Researcher: A phenylalanine on a loop of the target, a Knr4/Smi1-like domain-containing protein from Pseudomonadota, lies amid the site our 66-residue minibinder covers.

The target sequence is MEQTWKKFEEWLAQHWPEGLSRLNPPATDEQISELERQLEIKLPLDFVACLKVHNGQDGFLSFFDGMEFLSCEEIYSQWAVWKELLDAGEFKDTFSEPDKGIKNHWWSSKWIPFTHNGGGDHLCLDLDPSESGSIGQVITMWHDMEARELQAKTFGDYFQGYVAGVLSGQYVYAEEYGGLINADDV

The starting binder is SRRRRRRLRLDIVAVFYRFQQAVEAGGRVTPEAMADLMRDLRALSDEYGRPAYVDPLFIEKLERRR

In silico complex, binder last:
Amino acid sequence: MEQTWKKFEEWLAQHWPEGLSRLNPPATDEQISELERQLEIKLPLDFVACLKVHNGQDGFLSFFDGMEFLSCEEIYSQWAVWKELLDAGEFKDTFSEPDKGIKNHWWSSKWIPFTHNGGGDHLCLDLDPSESGSIGQVITMWHDMEARELQAKTFGDYFQGYVAGVLSGQYVYAEEYGGLINADDV
Amino acid sequence: SRRRRRRLRLDIVAVFYRFQQAVEAGGRVTPEAMADLMRDLRALSDEYGRPAYVDPLFIEKLERRR
């Protein structure tokens, strides 16, 4: 985790210094414990290690290919919006069409959002995968689509793969989008 | 199609980023910035069928930052 962040921060300093300056200080143990209490879960240790380097970002910037990186407070706030909809019965007869390893809920309280695009879409940590999935796997969540797409078996694998993509030029700084965008899209 | 879905995802990023820039320039969330955001979201809904939606917590976040 620390070595991956070091490489990413060196690249940001050279190619997108504003983005680097917008990364928050490390999450405290108190912030992590409060988030886990609010969500009634334990976060994967590799994701905790990530938050202990930077507690999300300040402002809406595309840190994750069209998505902002959420702080502990924002993770709970986004989860709570979805939890309220779930508890109100909004998804009672609605099912997703997920990749193998993901349960076909429209949304689940075991899907912990860690990114957001402003419009209700996320990358999530999946803490209740199907039998063929991995606990803590990274999945997409689209508020307006049935697709739930497996991105990686762990947060650590996701983040390492994303940063490798930044370093190799697969993701580039795109000024008109306020951050990092897949080079194929620009 | 795949190209069309990727275009939508880019258009979403652009809409919300422009909104943040307008809020920063005006020093607050103005009625004009909100009207522009909703017009842009409605245009996405007309083009792609996506519901015109903004998370109220996103608006609140930007108001606190100005």

Modeller: That is the target's F60. The binder's first helix lies against it and target Y177, while a loop and the third helix cover neighbouring ground. Every structure and binding change here is a computational prediction, not an observation.

Researcher: True or false: the binder substitution R5H gives weaker binding than the starting sequence.

Modeller: False; predicted binding is much tighter. In the first helix, R5 rests against target M145. H5 keeps that contact, adds target W142 and hydrogen bonds to D144. Nearby, binder R6 gains a salt bridge to target D65, though binder R50 loses its links to G119 and D121. The gain could reflect either the new ring or removal of a long, charged side chain. R5H enters the parent sequence.

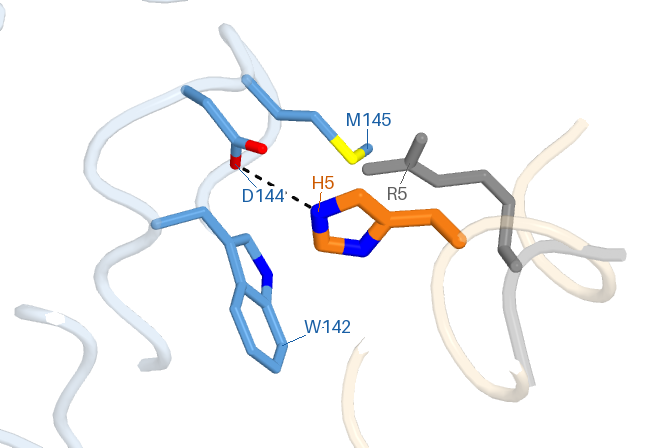
R5H beside target W142, D144 and M145, with the old side chain gray, the new one orange and target residues blue. Only one of the repeated predictions is pictured each time, with dashes for its possible hydrogen bonds; the description keeps to bonds found in a majority of the models.

Researcher: What happens to binding with R6Q/R7E?

Modeller: It likely falls sharply. In the parent sequence, R6 forms salt bridges with target D65 and D185, while R7 hydrogen bonds to target Y177 and the D185 backbone. Q6 retains only a hydrogen bond to D185, and E7 finds no lasting partner. This acidic patch probably prefers positive charge, but the two effects cannot be separated. Both arginines stay.

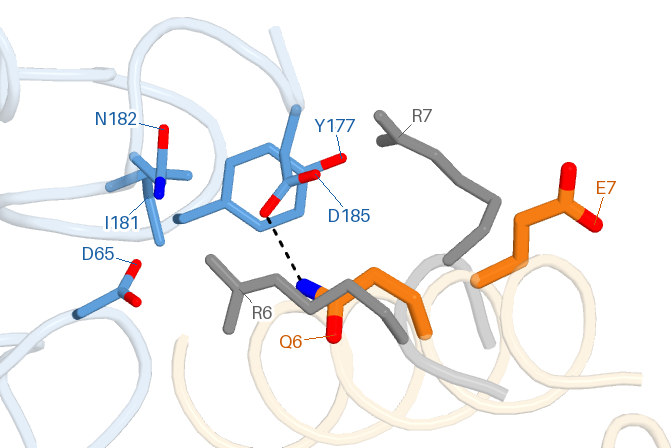
R6Q/R7E with target D65, Y177, N182 and D185.

Researcher: Rank Q20R against the parent sequence: which binds more strongly?

Modeller: The parent sequence is predicted to. Q20, further along the first helix, lies against target F60 and hydrogen bonds to its backbone. Arginine keeps the packing but loses the bond, and binder V13 also slips off F60. Despite new contacts elsewhere, the shorter amide seems to fit better, so Q20 remains.

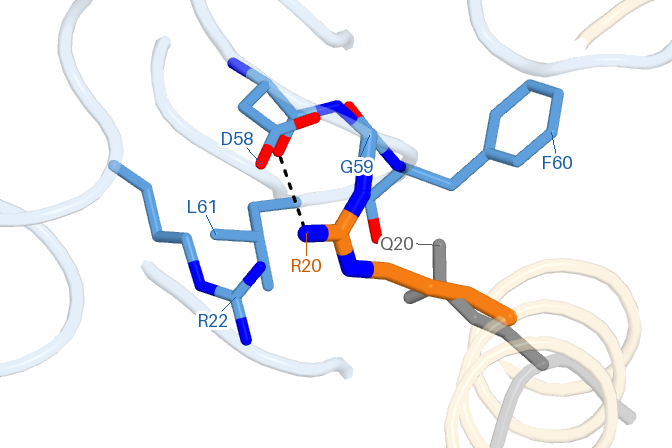
Q20R near target R22, G59 and F60.

Researcher: True or false: K61R binds less tightly than the parent sequence.

Modeller: False; computed binding is roughly equal. Either side chain reaches from the third helix to form salt bridges with target E68 and E74, suggesting that the charge matters more than the group carrying it. The parent sequence keeps lysine.

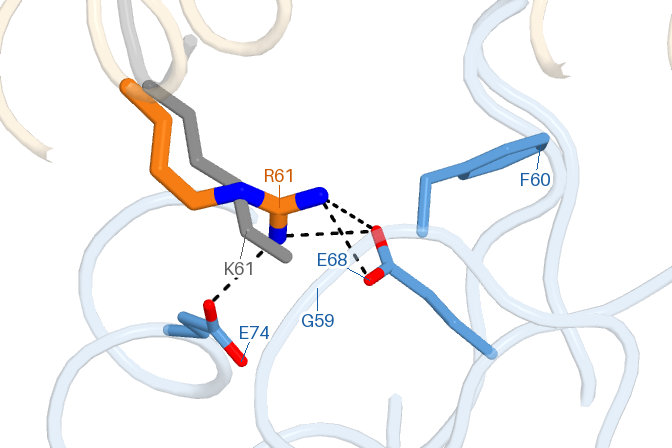
K61R with target F60, E68 and E74.

Researcher: What does R7L/L10M do to binding?

Modeller: It is expected to drop a long way. M10 touches target Y177, I181 and D185 just as L10 does, but leucine at binder position 7 cannot make arginine's hydrogen bonds. That makes losing R7 a plausible cause, although methionine may contribute and binder R50 also loses its salt bridge to target D144. Neither substitution is kept.

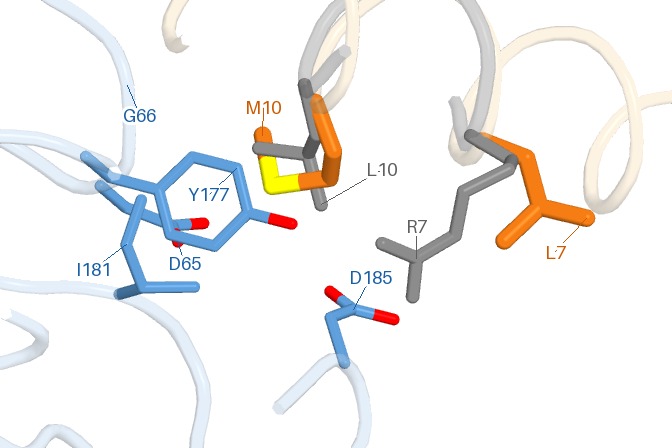
R7L/L10M near target Y177, I181 and D185.

Researcher: Which binds more strongly, F58W or the parent sequence?

Modeller: Neither; they look equivalent in the predictions. Both rings sit between the third helix and target F60 and G118. The larger one finds no new partner, and neighbouring binder L57 loses touch with target S77. Tryptophan appears to be accommodated without benefit, so F58 stays.

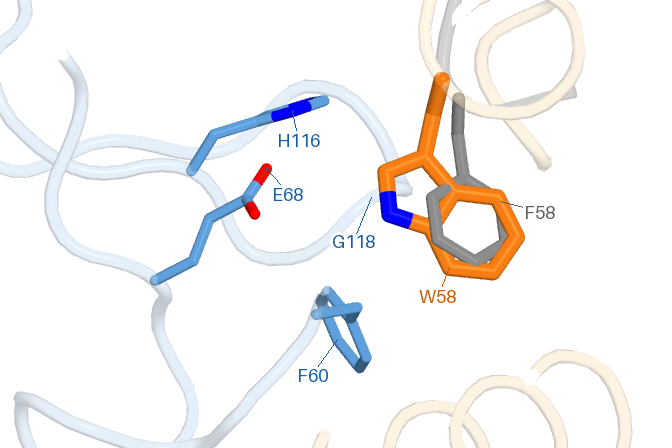
F58W beside target F60, H116 and G118.

Researcher: True or false: Y53E weakens binding relative to the parent sequence.

Modeller: False; modelled binding is tighter. Y53, in the binder's loop, only grazes target G119 and H143. Glutamate hydrogen bonds to H143, and binder D55 settles against G119. A carboxylate is a good acceptor for histidine, so a definite polar contact probably serves better than a loosely placed ring. Y53E joins the parent sequence.

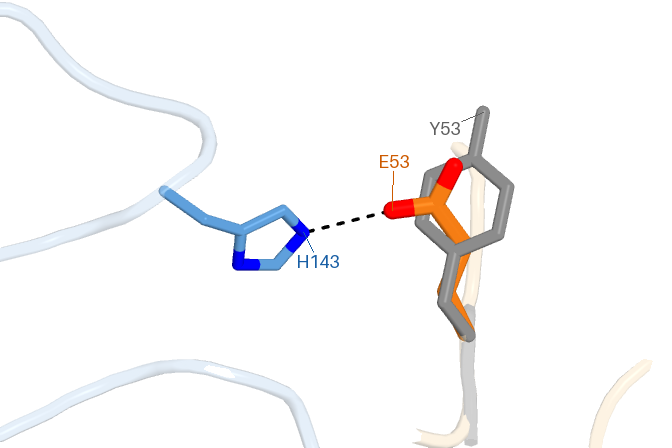
Y53E with target H143.

Researcher: What happens to binding with R2L/L57V?

Modeller: It likely goes down. At the start of the first helix, R2 pairs with target E149, whereas L2 merely brushes M145. In the third helix, L57 nestles against target S77 and V81, which the shorter valine scarcely reaches. Lost charge pairing, looser packing or both could be responsible. The parent sequence is unchanged.

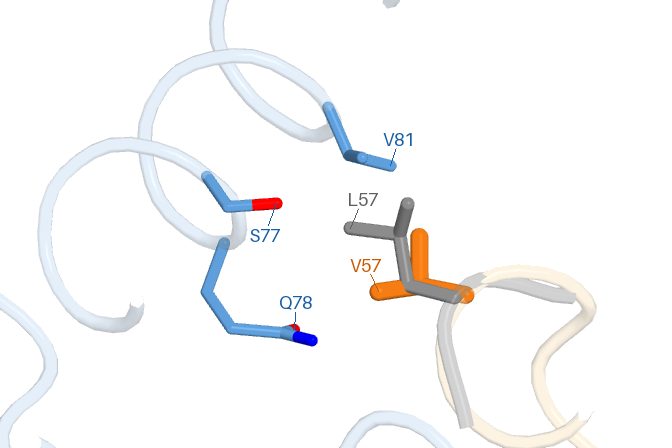
The L57V substitution near target S77, Q78 and V81.

Researcher: How does A43E rank against the parent sequence?

Modeller: Their predicted binding is about the same. Position 43 is in the binder's second helix, where neither alanine nor glutamate has a persistent target contact. The added charge presumably has nothing to engage, and it is not carried forward.

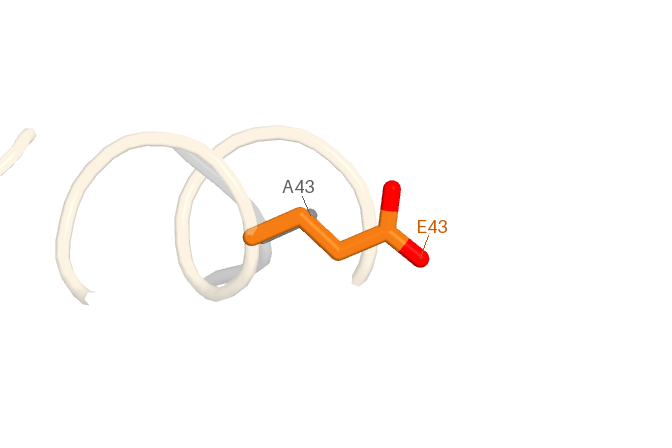
A43E, with no target residue close enough to be drawn.

Researcher: True or false: V13I/E53K binds less tightly than the parent sequence.

Modeller: True, and by a large predicted margin. I13 meets the same target residues as valine, F60, G66 and Y177. K53 loses glutamate's hydrogen bond to target H143 and only skims G118 and G119. Blaming the charge reversal would fit the gain from Y53E, but isoleucine's extra bulk might also matter. V13 and E53 remain.

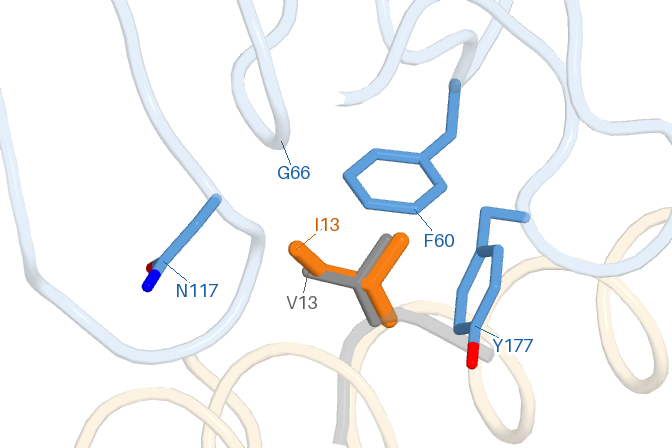
The V13I substitution among target F60, G66 and Y177.

Researcher: What becomes of binding with Y17Q?

Modeller: It likely stays put. Y17, in the first helix, leans on target Y177 and G178. Glutamine keeps both and also reaches target F60, hydrogen bonding to its backbone, while binder V13 loses contact with G66. The gains and losses may cancel. An aromatic ring seems optional here, though the parent sequence retains it.

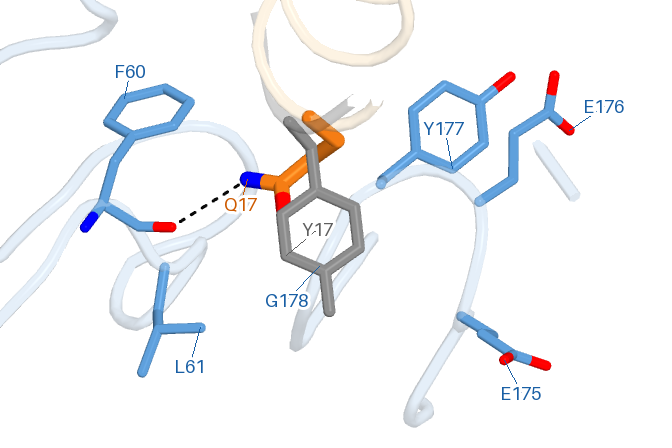
Y17Q with target F60, Y177 and G178.

Researcher: Rank L10W against the parent sequence.

Modeller: The parent sequence is computed to bind far more strongly. L10 fits against target Y177, I181 and D185. Tryptophan gives up I181, spreads to D65 and G66, and hydrogen bonds to D185. Meanwhile, binder R6 loses its salt bridge to D65 and binder V13 loses Y177. The bulky ring probably disrupts its neighbours, so touching more of the target need not help. L10 stays.

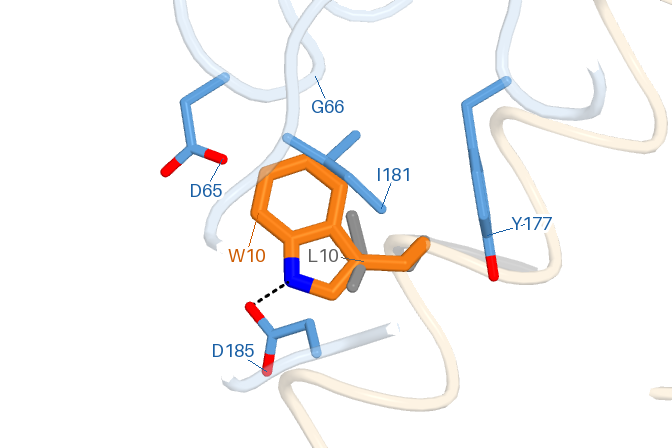
L10W among target D65, G66, Y177, I181 and D185.

Researcher: True or false: H5V binds less tightly than the parent sequence.

Modeller: False; predicted binding is roughly equal. Valine keeps none of histidine's contacts with target W142, D144 and M145, so those contacts do not readily explain the earlier gain from R5H. Removing arginine from this arginine-rich stretch may have been what counted. H5 is retained.

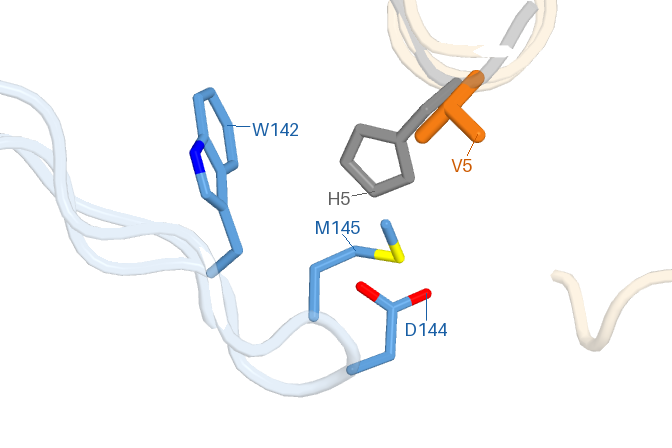
H5V near target W142, D144 and M145.

Researcher: What happens to binding with F16R?

Modeller: It likely declines. F16 extends from the first helix across target F60, N117, G118 and G119. Arginine holds on to G118 and forms a salt bridge with E68 but loses the rest, and the bond between binder E53 and target H143 disappears. Glycines leave the backbone exposed, which probably suits a flat ring better than a flexible, charged chain. F16 stays.

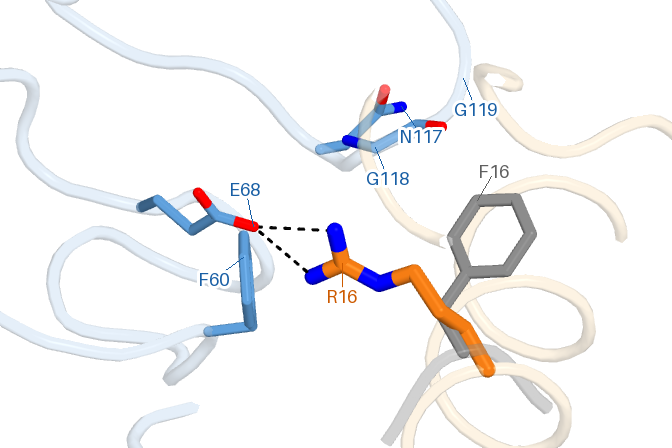
F16R with target F60, E68, N117, G118 and G119.

Researcher: Which binds more strongly, D55S/L62M or the parent sequence?

Modeller: The variant appears stronger in the predictions. In the binder's loop, D55 hydrogen bonds to target Q78 and H116 and touches G119. Serine drops these, keeping only the backbone-to-backbone bond with G118. In the third helix, L62 has no regular partner, while M62 lightly touches target F60. Binder K61 also gains a hydrogen bond to the target's G59 backbone. Shedding a partly buried charge might help, but the contacts offer no clear explanation, and neither substitution can take sole credit. Both are carried forward.

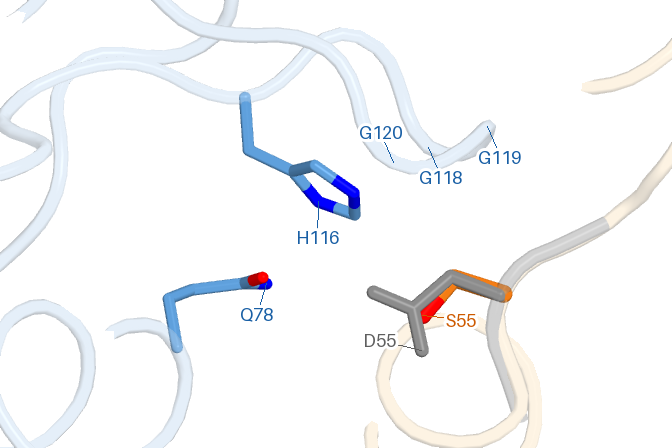
The D55S substitution near target Q78, H116, G118 and G119.

Researcher: Which design is best overall?

Modeller: The one carrying R5H/Y53E/D55S/L62M. It is predicted to bind far better than the starting binder, with a confidently modelled interface.

Its sequence is SRRRHRRLRLDIVAVFYRFQQAVEAGGRVTPEAMADLMRDLRALSDEYGRPAEVSPLFIEKMERRR

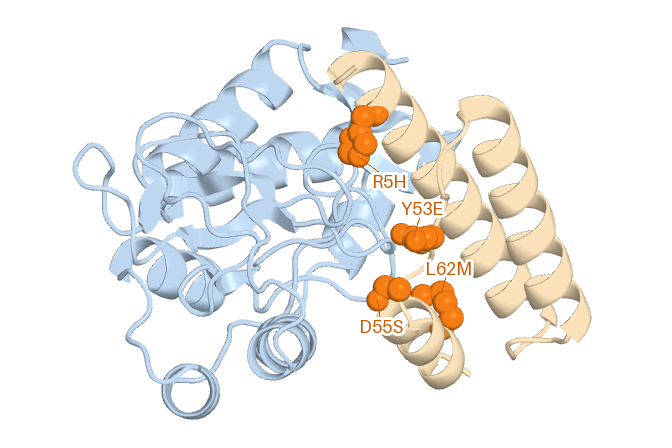
The final complex, with the target pale blue, the binder pale orange and side chains that differ from the start as orange spheres.

Researcher: What does this target want from a binder?

Modeller: The predictions favor a nonpolar core of binder V13, F16 and an aromatic at 58 around target F60, with glutamine at 20 bonding to its backbone. Leucine suits binder position 10, beside target I181, and perhaps 57, beside V81.

Around that core, they favor positive charge facing the target's acids: binder R2, R6 and R7, though these were changed only in paired substitutions, and lysine or arginine at 61. Binder position 53 prefers glutamate, facing target H143, and S55 with M62 is favored as a pair. Histidine or valine serves at binder position 5, and 17 and 43 tolerate the polar replacements tried.

The predictions argue against arginine at binder positions 5, 16 and 20, tryptophan at 10 and, less certainly, lysine at 53 or stripping the arginines that face the target's acidic rim.